Engineer: What surface does this antibody Fv cover on its target, a bacterial acyl carrier protein?

The target sequence is: MDNIREEIRQYILSQFLPGERSANLQDDTPLLTSGIVDSLGMLRMIGFIEQRFVIEVDAHDATVDNFERIQDIAVFIESKRATRK

The starting design is: VH: DVQLQESGPSLVKPSQTLSLTCSVTGDSIGNFFWSWIRKFPGNRLEYMGFVDFNGKTEYNPSLKSRISITRDTSKNQYYLDLNSVTTEDTATYYCANVGLKYWGQGTLVTVSA VL: DIVLTQSPATLSVTPGNSVSLSCRASQSVGPLLHWYQQKSHESPRLLIKYASRRVSGIPSRFSGSGSGTDFTLSINSVETEDFGMYFCQQMYNFPFTFGGGTKLEIK

Here is the predicted structure of the unmutated complex.
């Protein structure tokens, strides 16, 4: 559980920022509004998140507020895990 | 619960613009990605395109810039415009979220003189 | 575009028997392959996402397997409500493409 942020960071670095140093991608770095992750990238990232963390991202979940930063994504994942049945 | 409903004409003449509306309830279209899909006679499905939370669009290259997807977040509606239609555009048109979990009921549009 | 080839085109089965439907991709799509059911006069219904993950509310007789290019939807002990069209779809690269479908019909 403590490595959710690191797993998301590694995914973003490998898929959207090849060659970038891990230290340059902070938990509060904007992802969507900065253009680091574009529309198609967001869909791929949701697929990764759903697979890796065994959660469902519903239509109303896929918002800038939930996906803008690594810290937001981590909070969202924890919230979905807490309500998973 | 998210619900989608297509509306628009069922008959369009060749060379005209096919225009459809998708009305969404149960969620805001400003917060997600919304798509149009069509099913041709003979059961072939085609993903036409989508509009994202910023209003940016991605279109299937097969539609050759004939397609436009727009939205009105104040009405919670998004739209399909398909220009210069031919009889080959006869299909059932669906609106759906980008993940294709929530679908409208579909509307048959016939292109005929 | 990534081409998805479904086989067979039509599958006739007696209720109670089990079937497998094939979807082959023209290039690897990893696990980003989804399965839909469409009955007459209905919208498509998502059954399986990510090759093997059954969607909530879908009966356990439906299962999916495969990765990369070769995918299978299995229906164990087919029921009468299962007859209809089945489509695979990839969401690896845009445009997201569908297979041509398999019609499951009563024998």
């Amino acid at each position: 559980m403590d490595n959710i942020r690191e797993e998301i960071r590694q995914y973003i670095l490998s898929q959207f920022l090849p060659g970038e140093r891990s230290a340059n991608l902070q938990d509060d770095t904007p992802l969507l509004t900065s253009g680091i992750v574009d529309s198609l990238g967001m869909l791929r990232m949701i697929g990764f998140i759903e697979q890796r963390f065994v959660i469902e991202v519903d239509a109303h979940d896929a918002t800038v507020d939930n996906f803008e930063r690594i810290q937001d994504i981590a909070v969202f994942i924890e919230s979905k895990r807490a309500t998973r049945k | 619960d998210v619900q989608l409903q297509e509306s628009g004409p069922s008959l369009v003449k060749p060379s005209q613009t096919l225009s459809l509306t998708c009305s969404v309830t149960g969620d805001s279209i400003g917060n997600f990605f919304w798509s149009w899909i069509r099913k041709f006679p003979g059961n072939r499905l085609e993903y036409m395109g989508f509009v994202d939370f910023n209003g940016k669009t991605e279109y299937n290259p097969s539609l050759k810039s004939r397609i436009s997807i727009t939205r009105d977040t104040s009405k919670n509606q998004y739209y399909l415009d398909l220009n210069s239609v031919t009889t080959e555009d006869t299909a059932t048109y669906y609106c759906a979220n980008v993940g294709l979990k929530y679908w409208g009921q579909g509307t048959l549009v016939t292109v005929s003189a | 575009d990534i081409v998805l080839t479904q086989s067979p085109a039509t599958l006739s089965v007696t209720p109670g028997n089990s079937v497998s439907l094939s979807c082959r991709a023209s290039q690897s799509v990893g696990p980003l392959l989804h399965w839909y059911q469409q009955k007459s006069h209905e919208s498509p219904r998502l059954l399986i996402k990510y090759a093997s993950r059954r969607v909530s509310g879908i009966p356990s007789r439906f299962s999916g397997s495969g990765s990369g290019t070769d995918f299978t939807l299995s229906i164990n002990s087919v029921e009468t409500e299962d007859f209809g069209m089945y489509f695979c779809q990839q969401m690896y690269n845009f445009p997201f493409t569908f297979g041509g479908g398999t019609k499951l019909e009563i024998k």

Analyst: It covers a mostly helical face. With each chain numbered sequentially, the heavy chain lies over target Ser39, Met42, Leu43 and the stretch from Ala59 to Val64. The light chain meets target Leu40 and Leu43 and the polar pair Glu50 and Gln51. All structures and binding effects here are computed rather than measured, so they may be mistaken.

Engineer: Heavy Phe53 rests against target Leu32, Met42 and Val64. Is heavy F53W expected to increase affinity?

Analyst: No change is expected, so the starting design stays. Tryptophan also reaches target Asp38 and Ser39, but contacts lost elsewhere may offset that gain.

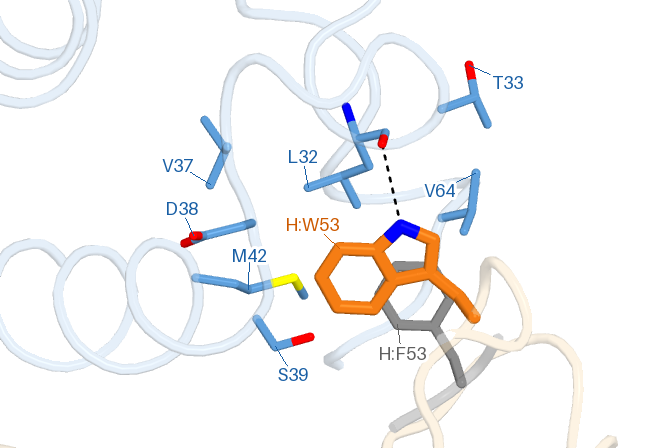
Heavy F53W, with the old side chain gray, the new one orange, and target residues including Leu32, Met42 and Val64 blue. In every panel, a dashed line is a polar contact in that particular model; some don't hold up in repeat predictions, and the text doesn't count them.

Engineer: Heavy Phe33, in CDR-H1, touches target Ser39, Met42 and Leu43. Is binding worse or better with heavy F33L?

Analyst: Worse, by prediction. Leucine reaches only target Ser39, suggesting that the ring is needed to cover the two hydrophobic side chains.

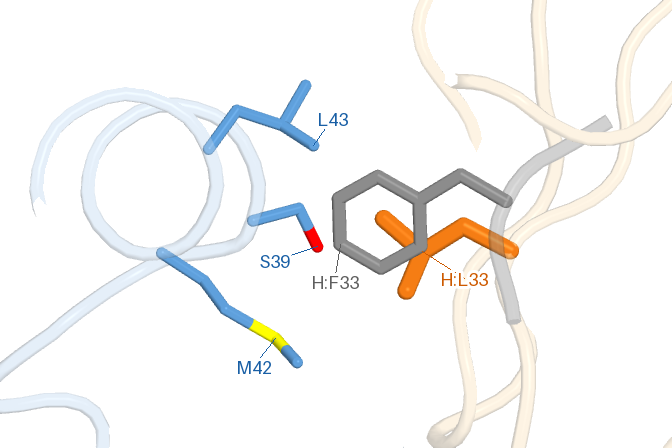
Heavy F33L beside target Ser39, Met42 and Leu43.

Engineer: Heavy F33H + light F94W replaces that same ring and one lying against target Leu40. Does this design retain less affinity than the start?

Analyst: Yes, it is predicted to retain less. Tryptophan still touches target Leu40. Histidine hydrogen-bonds to the target Ser39 backbone but leaves Met42 and Leu43, and heavy Asp52 loses its bond to that serine. Lost hydrophobic cover may again contribute, though the substitutions are not separated.

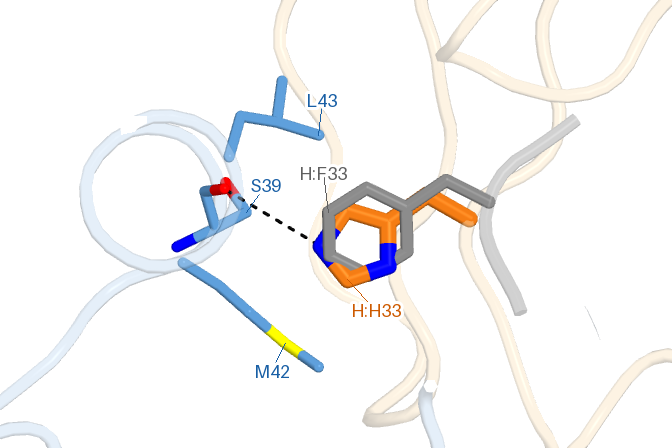
Heavy F33H beside target Ser39, Met42 and Leu43.

Engineer: Light Tyr50, in CDR-L2, lies against target Gly47, Glu50 and Gln51 and hydrogen-bonds to the glutamate. Should I expect light Y50F to boost binding?

Analyst: No, expect a decline. The ring still meets target Gly47 and Glu50, but the hydrogen bond and the Gln51 contact disappear. The hydroxyl probably gives the carboxylate a useful partner.

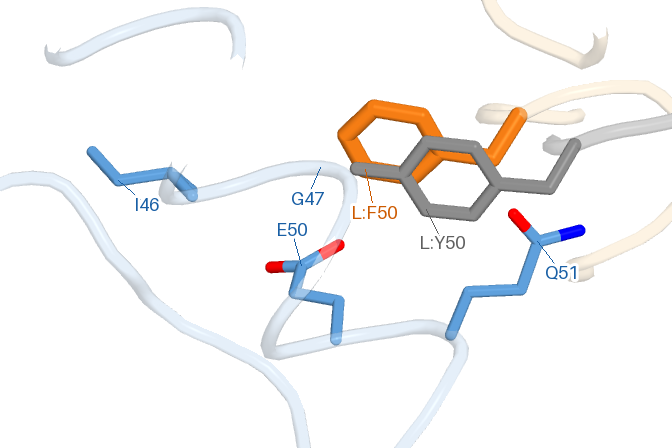
Light Y50F with target Gly47, Glu50 and Gln51.

Engineer: Heavy Asn31 touches target Thr63, and light Phe96 touches target Leu43. Describe the change in predicted affinity from heavy N31L + light F96M.

Analyst: Predicted affinity falls. Leucine keeps the target Thr63 contact, while methionine only grazes target Leu43. Looser packing there is a plausible cause, but either substitution could be responsible.

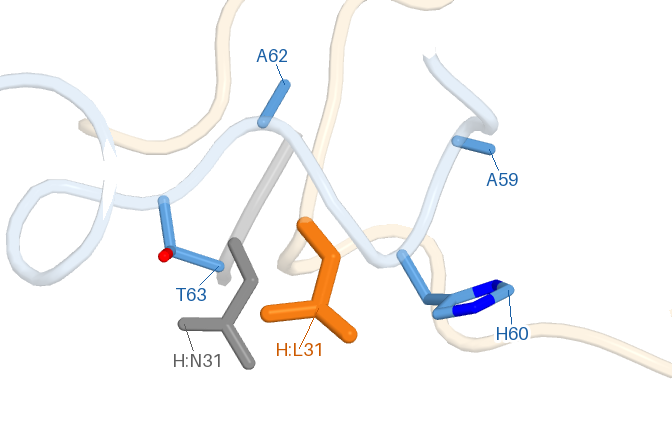
Heavy N31L near target Ala59, His60 and Thr63.

Engineer: Light Pro31, in CDR-L1, sits against target Gln51. True or false: light P31N strengthens binding.

Analyst: True, predicted binding improves, and this becomes the best design so far. Asparagine hydrogen-bonds to target Gln51, which proline's side chain cannot do. That polar match probably helps, although packing also shifts around target Ser39, Leu40 and Leu43.

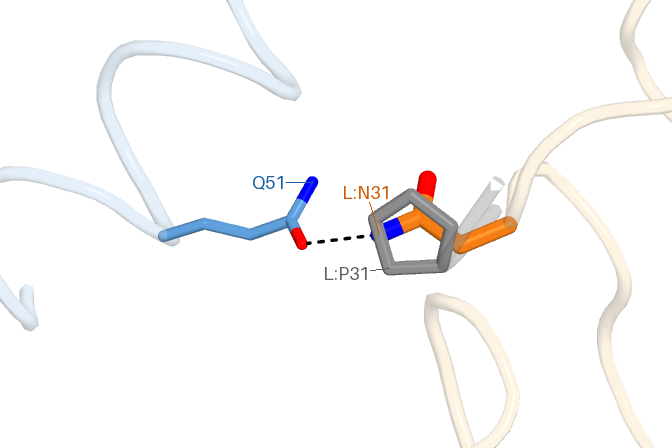
Light P31N with target Gln51.

Engineer: With that carried forward, return to light Tyr50, the partner of target Glu50. Is light Y50S expected to increase affinity?

Analyst: No, a decrease is expected. Serine makes no lasting contact with the target. A hydroxyl alone seems insufficient without a side chain long enough to deliver it.

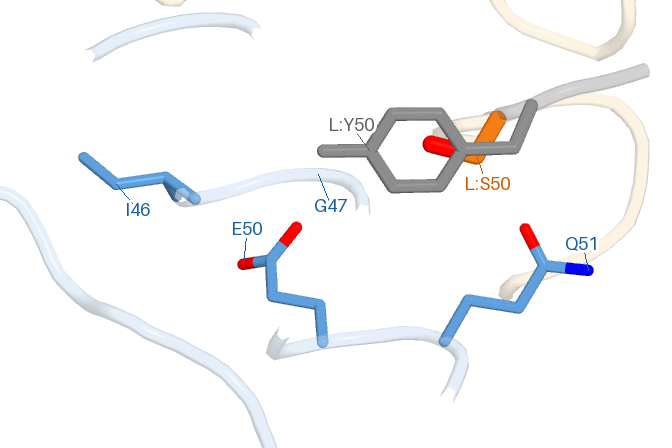
Light Y50S with target Gly47, Glu50 and Gln51.

Engineer: Heavy Asn31 still rests on target Thr63. Is binding worse or better with heavy N31S?

Analyst: Neither; predicted binding is about the same, so asparagine stays. Serine hydrogen-bonds to the target Ala59 backbone and touches His60. Losses elsewhere, including a salt bridge from heavy Lys101 to target Asp58, may cancel the benefit.

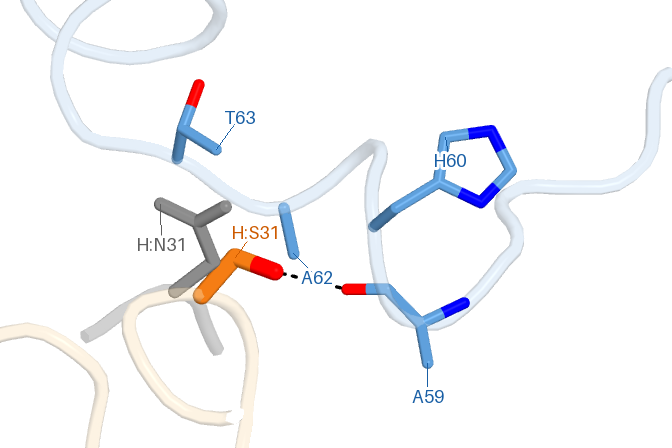
Heavy N31S near target Ala59, His60 and Thr63.

Engineer: Heavy Asn54 has no stable target contact, while light Arg53 touches target Glu50 and hydrogen-bonds to the backbones of Glu50 and Ile55. Does heavy N54L + light R53M retain less affinity than the best design so far?

Analyst: No, it is predicted to hold more, and both substitutions are kept. Leucine brushes target Leu32, Thr33 and Val64, while methionine stays against target Glu50 without the backbone bonds. These contacts do not readily explain the gain, and neither substitution can take sole credit.

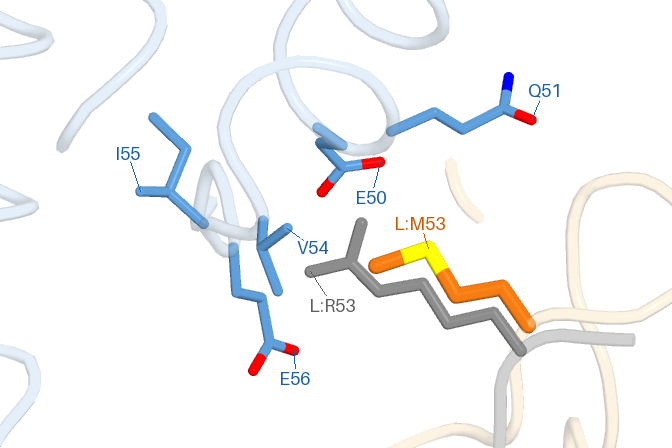
Light R53M near target Glu50, Ile55 and Glu56.

Engineer: Heavy Asp52 hydrogen-bonds to target Ser39. Light Tyr92 lies against target Arg44 and bonds to it through its own backbone. Should I expect heavy D52H + light Y92K to boost binding?

Analyst: No, expect a decline. Histidine touches target Ser39 without the hydrogen bond. Lysine keeps the backbone bond but loses the packing, and brings a positive charge near the arginine. Either change could hurt.

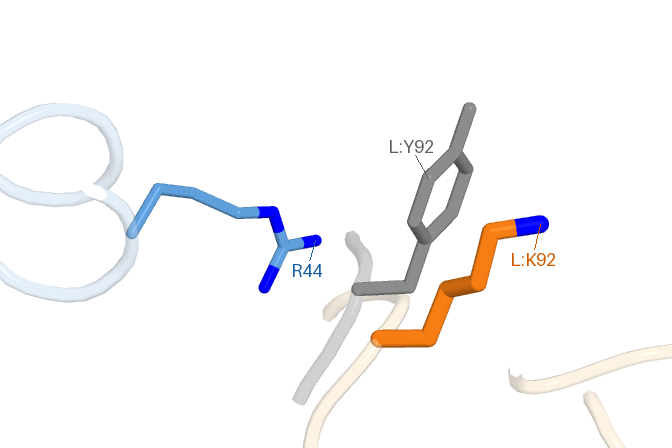
Light Y92K with target Arg44.

Engineer: Heavy Phe32 touches target Ala59 and Ala62, and light Tyr50 still bonds to target Glu50. What happens to predicted affinity with heavy F32I + light Y50R?

Analyst: It holds steady, and the pair is not kept. Isoleucine meets target Met42, Ala62 and Thr63, with a backbone bond to Ala62, while heavy Asp27 loses target His60. Arginine forms a salt bridge with target Glu50 but leaves Gln51. Both substitutions may be neutral, or their effects may cancel.

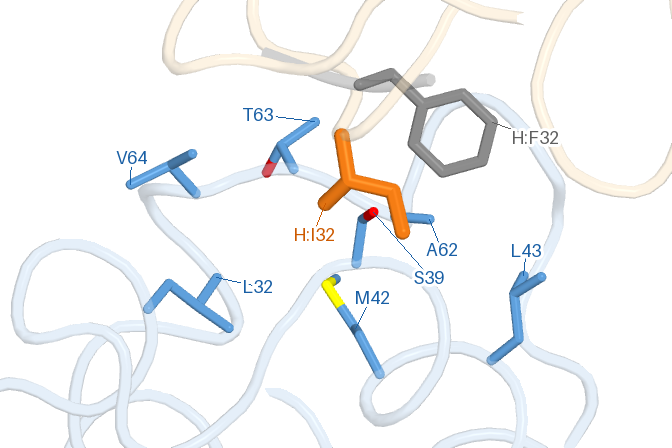
Heavy F32I, with the old binder laid onto the new pose, near target Met42, Ala62 and Thr63.

Engineer: Heavy Phe53, in CDR-H2, now contacts target Leu32, Met42, Thr63 and Val64. True or false: heavy F53L strengthens binding.

Analyst: True, modelled binding improves, making this the best design so far. Leucine gives up target Leu32 but keeps the others, and heavy Phe32 gains contact with target Leu43. Since tryptophan brings no benefit here, a smaller hydrophobic side chain may let the neighboring loops settle better.

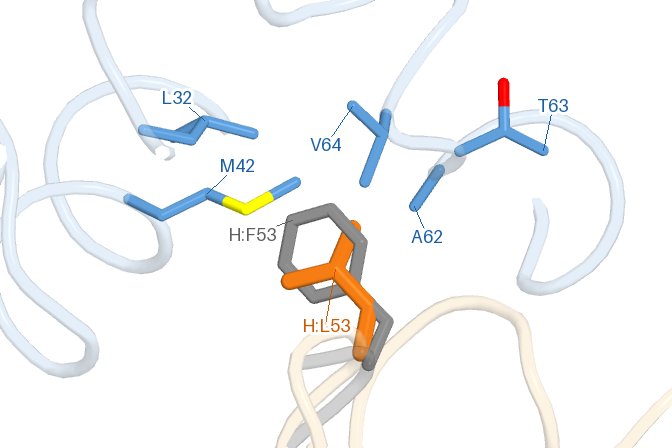
Heavy F53L among target Leu32, Met42, Thr63 and Val64.

Engineer: Heavy Phe32 now touches target Leu43, Ile46, Ala59 and Ala62, with a backbone bond to the last. Is heavy F32L expected to increase affinity?

Analyst: No change is expected, and phenylalanine stays. Leucine has no persistent target contact, but heavy Leu53, Asn97 and Tyr102 pick up target Ala62, Ala59 and Asp58, respectively. That rearrangement may compensate.

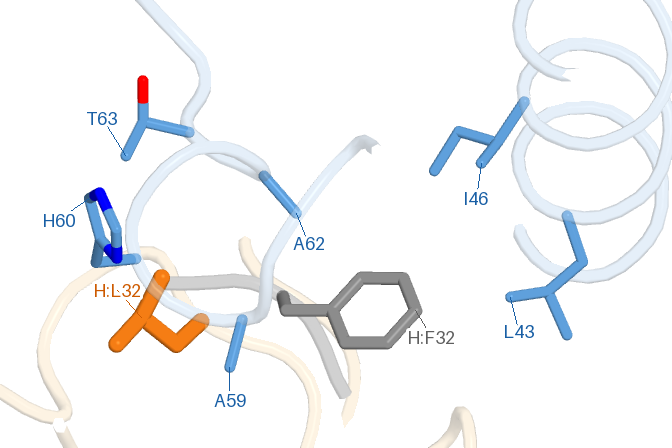
Heavy F32L near target Leu43, Ile46, Ala59 and Ala62.

Engineer: Heavy Phe50 rests on target Ser39, and light Asn31 bonds to target Gln51. Is binding worse or better with heavy F50V + light N31R?

Analyst: The prediction is worse. Valine falls out of contact, arginine only skims target Gln51, and heavy Phe32 loses target Leu43. The cost could come from the packing, the missing hydrogen bond, or both.

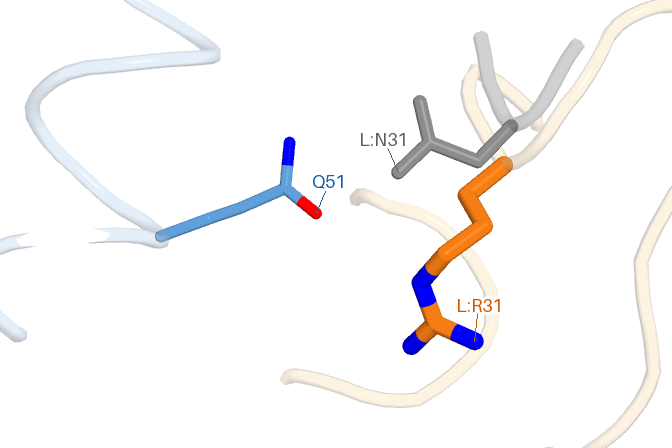
Light N31R with target Gln51.

Engineer: Light Asn93, in CDR-L3, hydrogen-bonds to target Arg44. Does the light N93S design retain less affinity than the best design so far?

Analyst: No, it is predicted to retain about the same, and asparagine stays. Serine makes no consistent target contact, so that hydrogen bond seems to add little, perhaps because water can replace it.

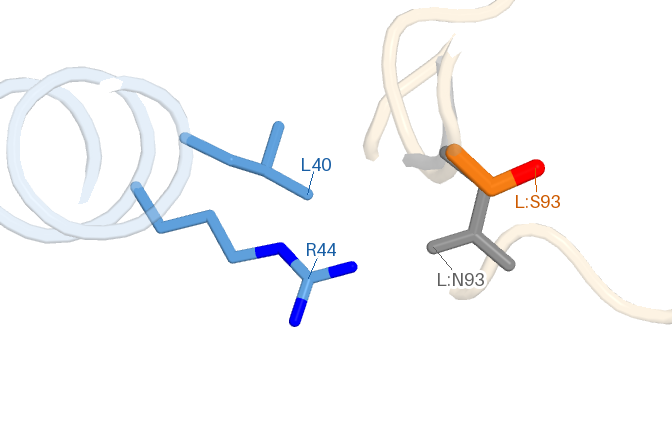
Light N93S near target Leu40 and Arg44.

Engineer: Heavy Asp52 and light Tyr50 hydrogen-bond to target Ser39 and Glu50, respectively. Should I expect heavy D52Y + light Y50R to boost binding?

Analyst: No, expect a steep decline. The new tyrosine touches target Ser39 without bonding, arginine again pairs with target Glu50, and CDR-H1 loses contacts with target Leu43 and Ala59. Because this arginine also appears in a neutral design, suspicion falls on the bulky replacement for aspartate, though no design isolates it.

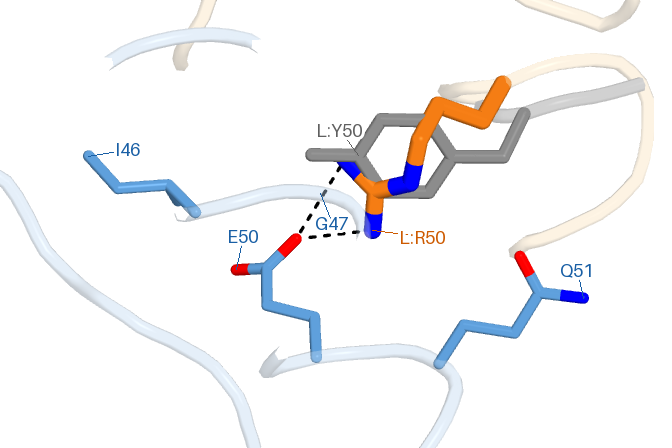
Light Y50R with target Gly47, Glu50 and Gln51.

Engineer: Heavy Trp34 lies against target Ala59. Describe the change in predicted affinity from heavy W34Y.

Analyst: Predicted affinity holds steady, and tryptophan stays. Tyrosine scarcely reaches the alanine, which suggests that close packing from this position matters little.

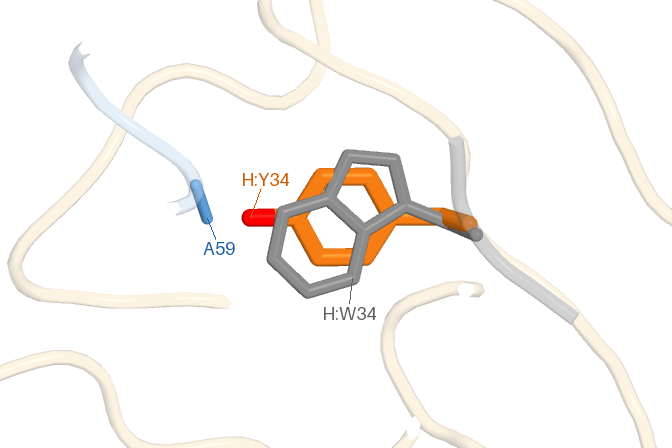
Heavy W34Y with target Ala59.

Engineer: Light Asn93 still has its bond to target Arg44. True or false: light N93G strengthens binding.

Analyst: False; computed binding is essentially unchanged, so glycine is not adopted. It makes only glancing contact with the arginine, again suggesting that the bond is dispensable.

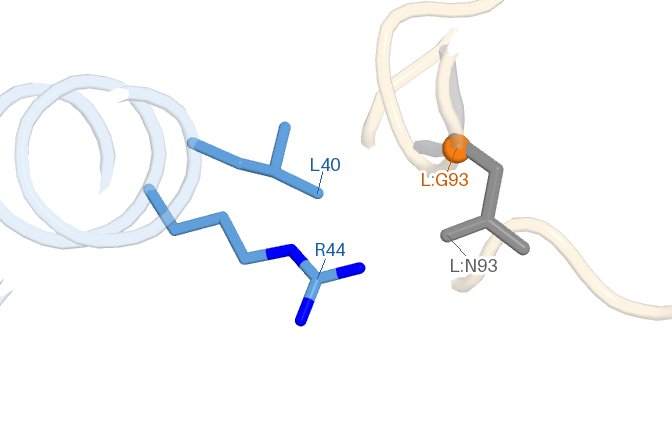
Light N93G near target Leu40 and Arg44.

Engineer: Which design is best overall?

Analyst: The one carrying heavy F53L + N54L and light P31N + R53M. It is predicted to bind far better than the start, and its interface is modelled with confidence.

Its sequence is: VH: DVQLQESGPSLVKPSQTLSLTCSVTGDSIGNFFWSWIRKFPGNRLEYMGFVDLLGKTEYNPSLKSRISITRDTSKNQYYLDLNSVTTEDTATYYCANVGLKYWGQGTLVTVSA VL: DIVLTQSPATLSVTPGNSVSLSCRASQSVGNLLHWYQQKSHESPRLLIKYASMRVSGIPSRFSGSGSGTDFTLSINSVETEDFGMYFCQQMYNFPFTFGGGTKLEIK

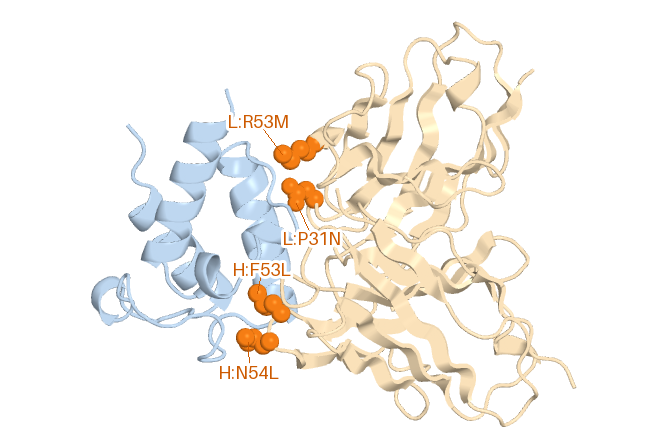
The whole final complex, with the target pale blue, the binder pale orange, and side chains that differ from the start as orange spheres.

Engineer: What does this target want from a binder?

Analyst: The predictions favor hydrophobic cover over target Met42, Leu43 and Val64, with side chains sized to fit: phenylalanine at heavy 33, but the smaller leucine at heavy 53. Heavy Leu54 and light Met53 are favored as a pair. Keeping heavy Phe50 and light Phe96 also looks prudent, though that evidence comes from double substitutions.

Around that patch, they favor polar partners with enough reach: light Tyr50 for target Glu50, light Asn31 for target Gln51, and probably heavy Asp52 for target Ser39. Heavy 31, 32 and 34 and light 93 tolerate the single substitutions tried, so a visible contact is not always an important one.

They argue against leucine at heavy 33, against phenylalanine or serine at light 50, and, less directly, against bulky rings in place of heavy Asp52.